Client: The target is an Hpt domain-containing protein from Thalassotalea: MANKPLIDETLLSGYIESLGKNIVEQMFGLYKEQSVIYINEIAATLPDGSQQDWHERCHKFKGAASSVGLLQMHAYMVEIEHSQAPSDEKQAFVKEMLALNEASIETFKKWLDTH

The starting nanobody, numbered sequentially, is: EVQLVESGGGLVQAGDSLRLSCTASGRLLSNPNMAWFRQAPGKEREFVSVIRLSDGRTDYADSVRGRFSISADSAKNTVYLQMNSLKPEDTAVYYCAVLKVFIPGSVITEKDVDHWGQGTQVTVSS

This is the structural model for those sequences.
Amino acid sequence: MANKPLIDETLLSGYIESLGKNIVEQMFGLYKEQSVIYINEIAATLPDGSQQDWHERCHKFKGAASSVGLLQMHAYMVEIEHSQAPSDEKQAFVKEMLALNEASIETFKKWLDTH
Amino acid sequence: EVQLVESGGGLVQAGDSLRLSCTASGRLLSNPNMAWFRQAPGKEREFVSVIRLSDGRTDYADSVRGRFSISADSAKNTVYLQMNSLKPEDTAVYYCAVLKVFIPGSVITEKDVDHWGQGTQVTVSS
């Protein structure tokens, strides 16, 4: 995970070639808004929500991250979506999830600005 | 663009009560996490209270728990802070805020804030 790139540049270059930069920028904008909603829905399963709720919300966010090529974010979600850890550990997972999402968004933006 | 407008600050005596309100407008995510922070003279901004408008879940800093009560009118995107049994130590500028994410039980700091209001002064004299 630590040596994996934050974004899948090959996938994103392919999107630019097939769809155009303007559409990729729109996809990025939608991801920025939607990712915060998904992370909040995951956080809302704590502390009292069911294991099924945790899994379903994480699975949804995992899919969103994958669709825009966020390699580290996707790998992290794979790691934690089935976790049965207690809620205090899951709180730490959500904090890391938010931090990694912000780093991924920043990297994506910088990549778009230079390509 | 998001705007947060606080009101209700003022000068009161120790033991008094005061009610702050904050109305959010602009492009907010549905059911935001609305919070109050405060900054006392010479100190950093600190968390006071939060409410998640989707389900009404709340949290409080230990220093105000049992004395302050946060509530909301979600139809108006308005949050209220009822402050009872005020102490001189509560003297601060009170800021309305929207949190990026609310994680119940976690430590909340200004790094968690997405949008800030302009602040309203609360002064509690002994």

Consultant: All structures and binding outcomes here are computed predictions, not laboratory measurements.

Client: In the first trial, is there any binding benefit from mutating the binder's Val107 to Glu?

Consultant: No predicted benefit or harm. Either residue at this CDR3 position only grazes the target's Lys95. The binder's Ser106 gains a hydrogen bond to that lysine, but the starting sequence remains the working design.

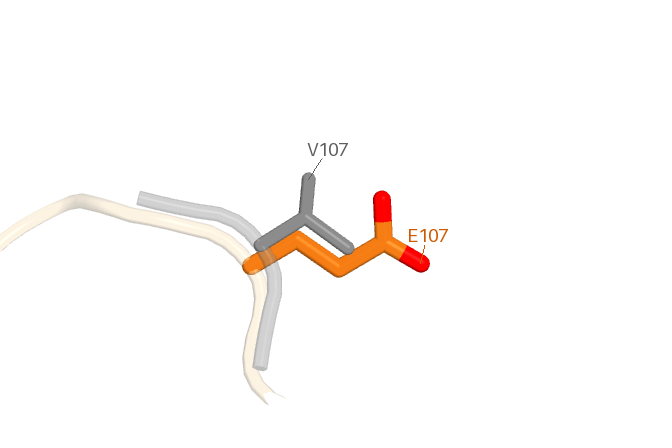
Val107 to Glu, with the old side chain gray and the new one orange; target residues, blue in close-ups, are too distant to appear here. Here and below, any dashes link polar atoms that lie close in one sampled model; some don't hold up in repeat predictions, and the text doesn't count them.

Client: Is Phe102 to Lys, also in CDR3, a favourable mutation?

Consultant: No, it is predicted to be very unfavourable. Phe102 hydrogen-bonds through its backbone to the target's Asn40, while the variant has no reliable placement. Lysine has the same backbone, so the ring may help shape the loop.

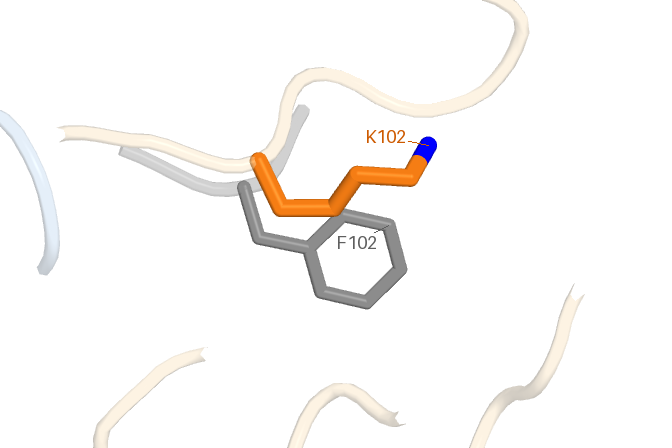
Phe102 to Lys, with no target residue near enough to draw.

Client: Does Leu29 to Asn in CDR1 enhance binding?

Consultant: No, predicted binding is essentially unaltered. Leucine rests against the target's Val36, and asparagine against neighbouring Ile37. One contact may replace the other, and Leu29 stays.

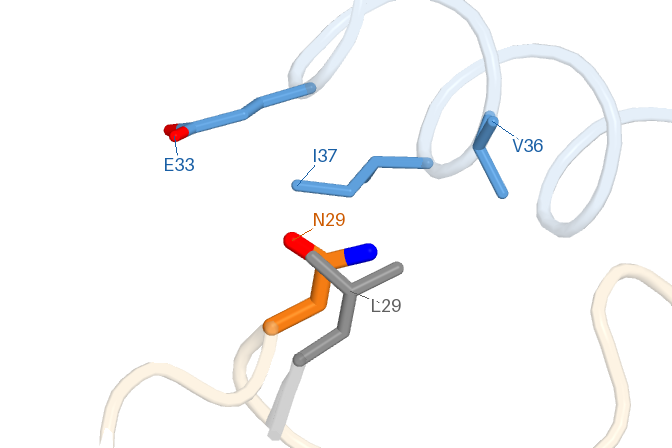
Leu29 to Asn, beside target Glu33, Val36 and Ile37.

Client: What is the expected outcome of Pro104 to Arg in CDR3?

Consultant: Probably greatly diminished binding. Proline's backbone hydrogen-bonds to the target's Gln91, but with arginine the binding mode becomes uncertain. A long, flexible side chain may be a poor substitute for a ring that restrains the loop.

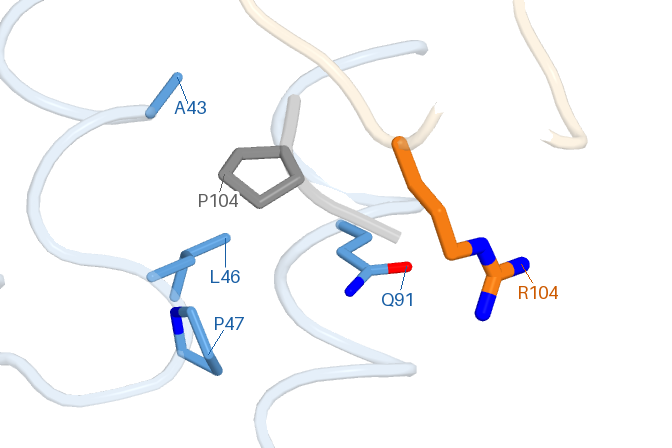
Pro104 to Arg, overlaid on the earlier pose, with target Ala43, Leu46, Pro47 and Gln91.

Client: Any benefit from Gly105 to Phe, next along the loop?

Consultant: None, it's a predicted liability. Glycine just brushes the target's Gln91, and the variant cannot be placed with confidence. The bulky ring may be hard to accommodate.

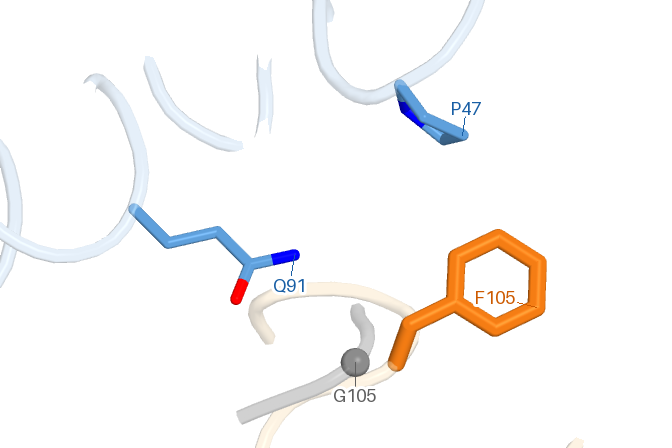
Gly105 to Phe, near target Pro47 and Gln91.

Client: Could you say whether Ile103 to Lys in CDR3 is favourable?

Consultant: It is highly unfavourable in the predictions. Isoleucine nestles against Gln91, Val94 and Lys95 on a target helix, whereas lysine yields no convincing complex. It plausibly spoils hydrophobic packing and brings a positive charge near that of Lys95.

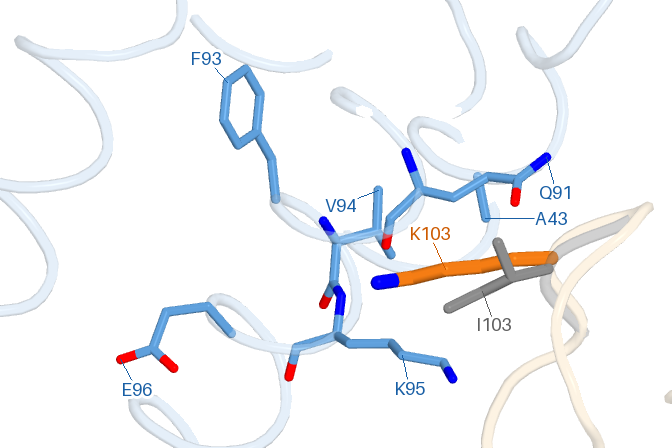
Ile103 to Lys, overlaid on the earlier pose, with target residues including Gln91, Val94 and Lys95.

Client: Does the binder's Gly105 to Pro mutation enhance binding?

Consultant: No, it sharply reduces predicted binding. Glycine has only a marginal contact with the target's Gln91 to lose, yet no dependable arrangement emerges. Proline may forbid a backbone shape that CDR3 needs.

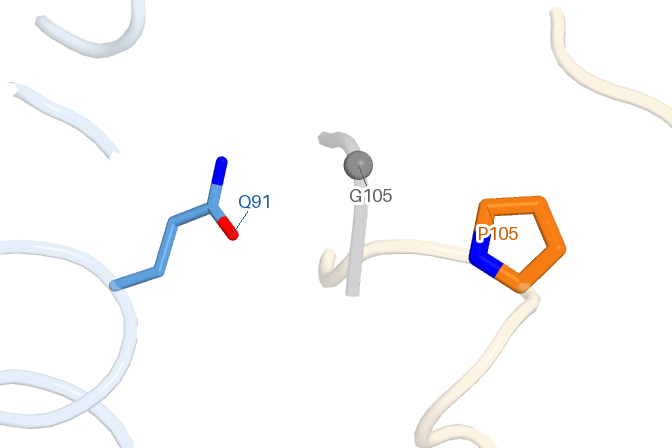
Gly105 to Pro, overlaid on the earlier pose, with target Gln91.

Client: What should we expect from the binder's Pro104 to Ser?

Consultant: Probably diminished binding. Serine could in principle keep the backbone hydrogen bond to the target's Gln91, but its modelled placement is unreliable. Since a small replacement also suffers, bulk alone seems not to explain the arginine result.

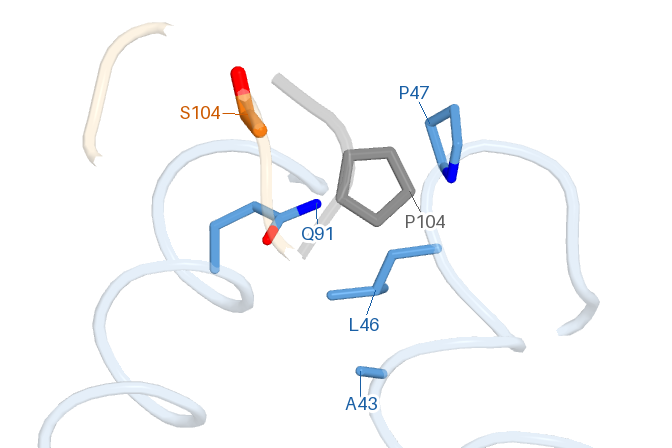
Pro104 to Ser, with target Ala43, Leu46, Pro47 and Gln91.

Client: Any benefit from Lys100 to Asn in CDR3?

Consultant: None, it's a large predicted liability. Lysine forms a salt bridge with the target's Glu102 and a backbone hydrogen bond to its Asn40. Asparagine leaves the complex ill-defined, perhaps because it offers neither charge nor reach.

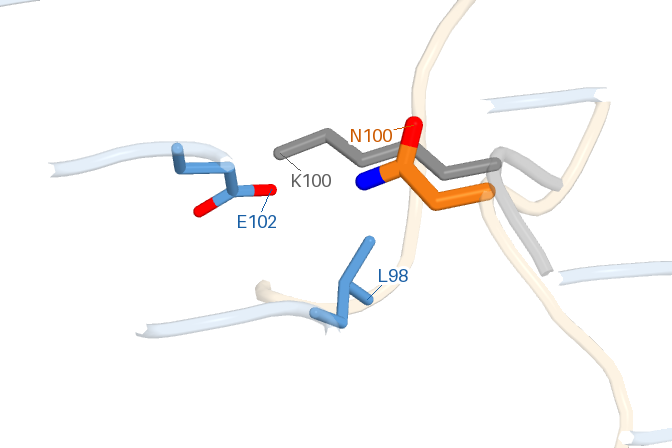
Lys100 to Asn, near target Leu98 and Glu102.

Client: Is the binder's Gly105 to Asp favourable?

Consultant: It is predicted to be neutral. Aspartate skims the target's Pro47 as well as Gln91, adding nothing substantial. Glycine is therefore apparently not essential, though the working design is still the starting sequence.

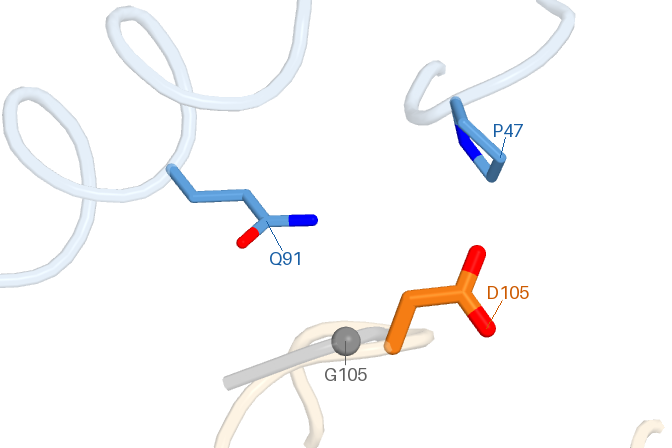
Gly105 to Asp, near target Pro47 and Gln91.

Client: Does the binder's Lys100 to Tyr enhance binding?

Consultant: Yes, it enhances predicted binding and enters the working design. Tyrosine gives up the salt bridge, keeps the backbone bond to the target's Asn40 and leans on its Val36. The binder's Asn31 also gains a backbone hydrogen bond to Asn40, and its Pro104 meets the target's Pro47. The charge thus seems dispensable when a larger side chain supplies packing, which asparagine may be too short to do.

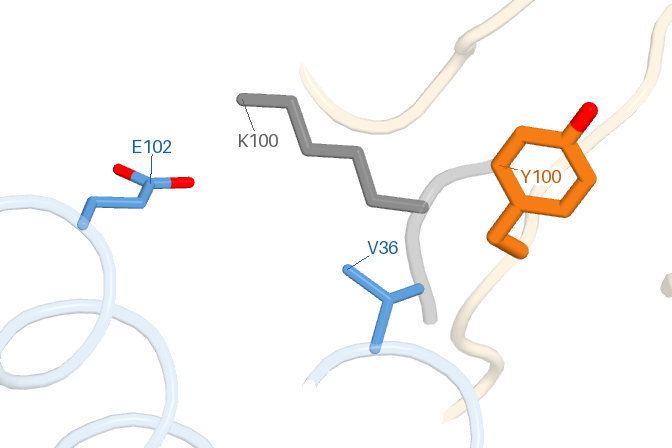
Lys100 to Tyr, with target Val36 and Glu102.

Client: What is the expected outcome of Val101 to Trp in that design's CDR3?

Consultant: Probably much weaker binding. Valine fits against the target's Ile39, Asn40 and Leu98, while tryptophan finds no trustworthy fit. This largely hydrophobic spot likely lacks room for a double ring.

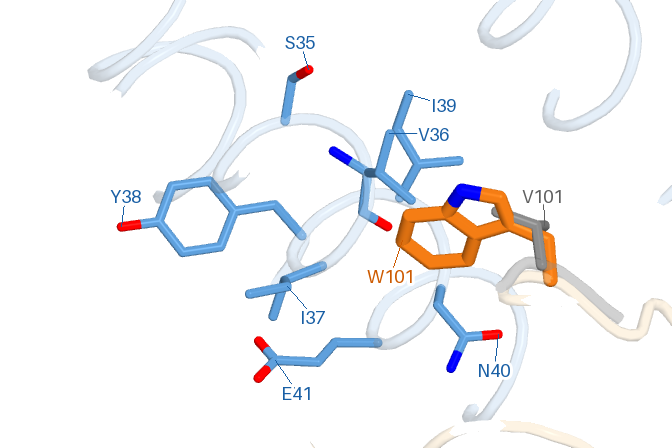
Val101 to Trp, overlaid on the earlier pose, with target residues including Val36, Ile39 and Asn40.

Client: Any benefit from the binder's Phe102 to Trp?

Consultant: Yes, a predicted benefit, and it is carried forward. Its backbone bond to the target's Asn40 persists, but the binder's Tyr100 loses its own, and Pro104 no longer packs against the target's Pro47. These contacts don't explain the gain.

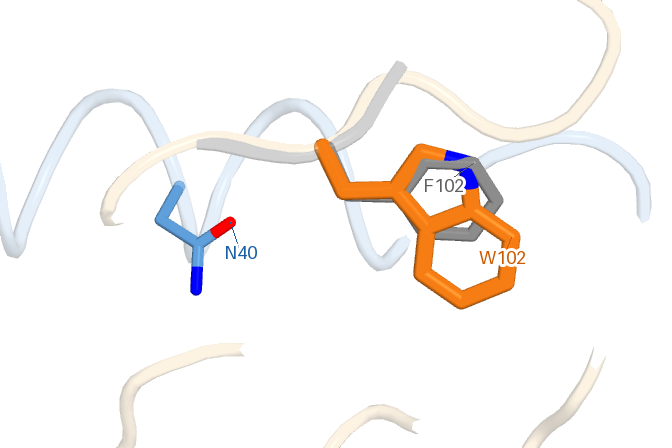
Phe102 to Trp, beside target Asn40.

Client: Is the binder's Pro104 to Val a favourable change?

Consultant: No, it is modelled as strongly unfavourable. Where proline makes its backbone bond to the target's Gln91, valine leaves the docking in doubt. Being small and hydrophobic seems insufficient, which again suggests that proline's geometry matters.

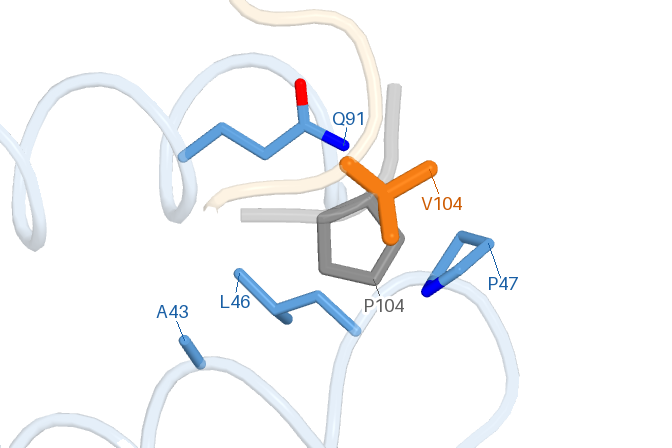
Pro104 to Val, with target Ala43, Leu46, Pro47 and Gln91.

Client: Does Arg57 to Tyr in CDR2 enhance binding?

Consultant: Yes, computed binding improves, and the mutation is kept. Arginine, originally salt-bridged to the target's Asp48, by now only grazes it and Pro47. Tyrosine lies against Pro47, and aromatic rings often pair well with proline. The binder's Arg52 also gains a hydrogen bond to the backbone of the target's Leu46, and the binder's Pro104 settles against that leucine.

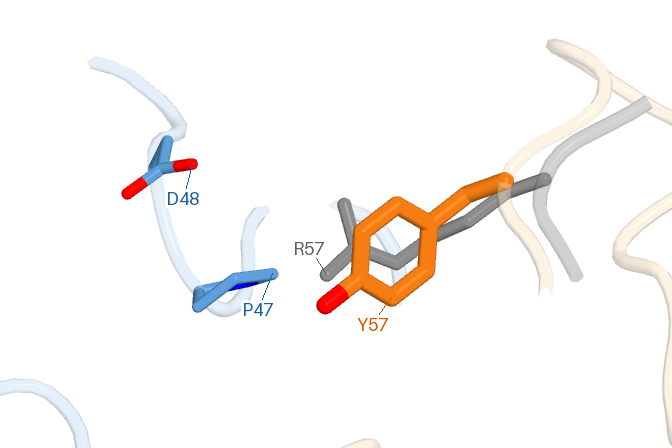
Arg57 to Tyr, beside target Pro47 and Asp48.

Client: Which design is best overall?

Consultant: The one combining Lys100 to Tyr, Phe102 to Trp and Arg57 to Tyr. Its predicted binding is far better than the starting design's, with a confidently modelled interface. Its sequence is: EVQLVESGGGLVQAGDSLRLSCTASGRLLSNPNMAWFRQAPGKEREFVSVIRLSDGYTDYADSVRGRFSISADSAKNTVYLQMNSLKPEDTAVYYCAVLYVWIPGSVITEKDVDHWGQGTQVTVSS

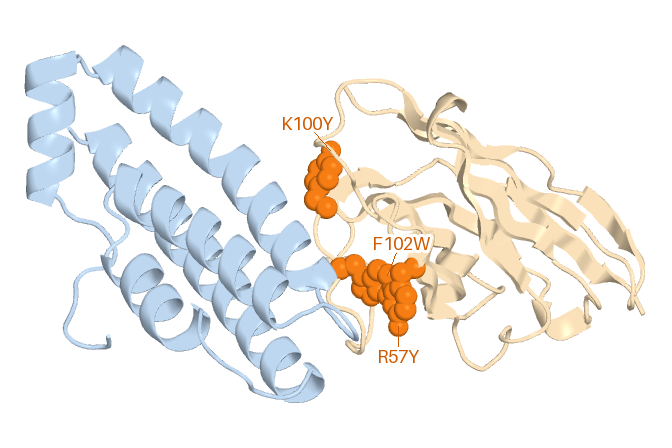
The final complex, with the target pale blue, the binder pale orange and the mutated side chains as orange spheres.

Client: What does this target want from a binder?

Consultant: The predictions favour a mostly hydrophobic CDR3 laid against the target's helices. That means an aromatic Tyr100 on target Val36, a compact Val101 against target Ile39 and Leu98, and a nonpolar Ile103 by target Val94. Binder position 102 does best with an aromatic, especially tryptophan, and 104 with proline, their backbones bonding to target Asn40 and Gln91 respectively.

Around this core, CDR2's Tyr57 and Arg52 engage the target loop at Pro47 and Leu46. In CDR1, Asn31 and Asn33 hydrogen-bond to target Asn40, and Arg27 forms a salt bridge with target Glu33, though no trial varies these three.

In the binder, the predictions disfavour lysine at 102 or 103, asparagine at 100, tryptophan at 101, phenylalanine or proline at 105, and every replacement tried for Pro104.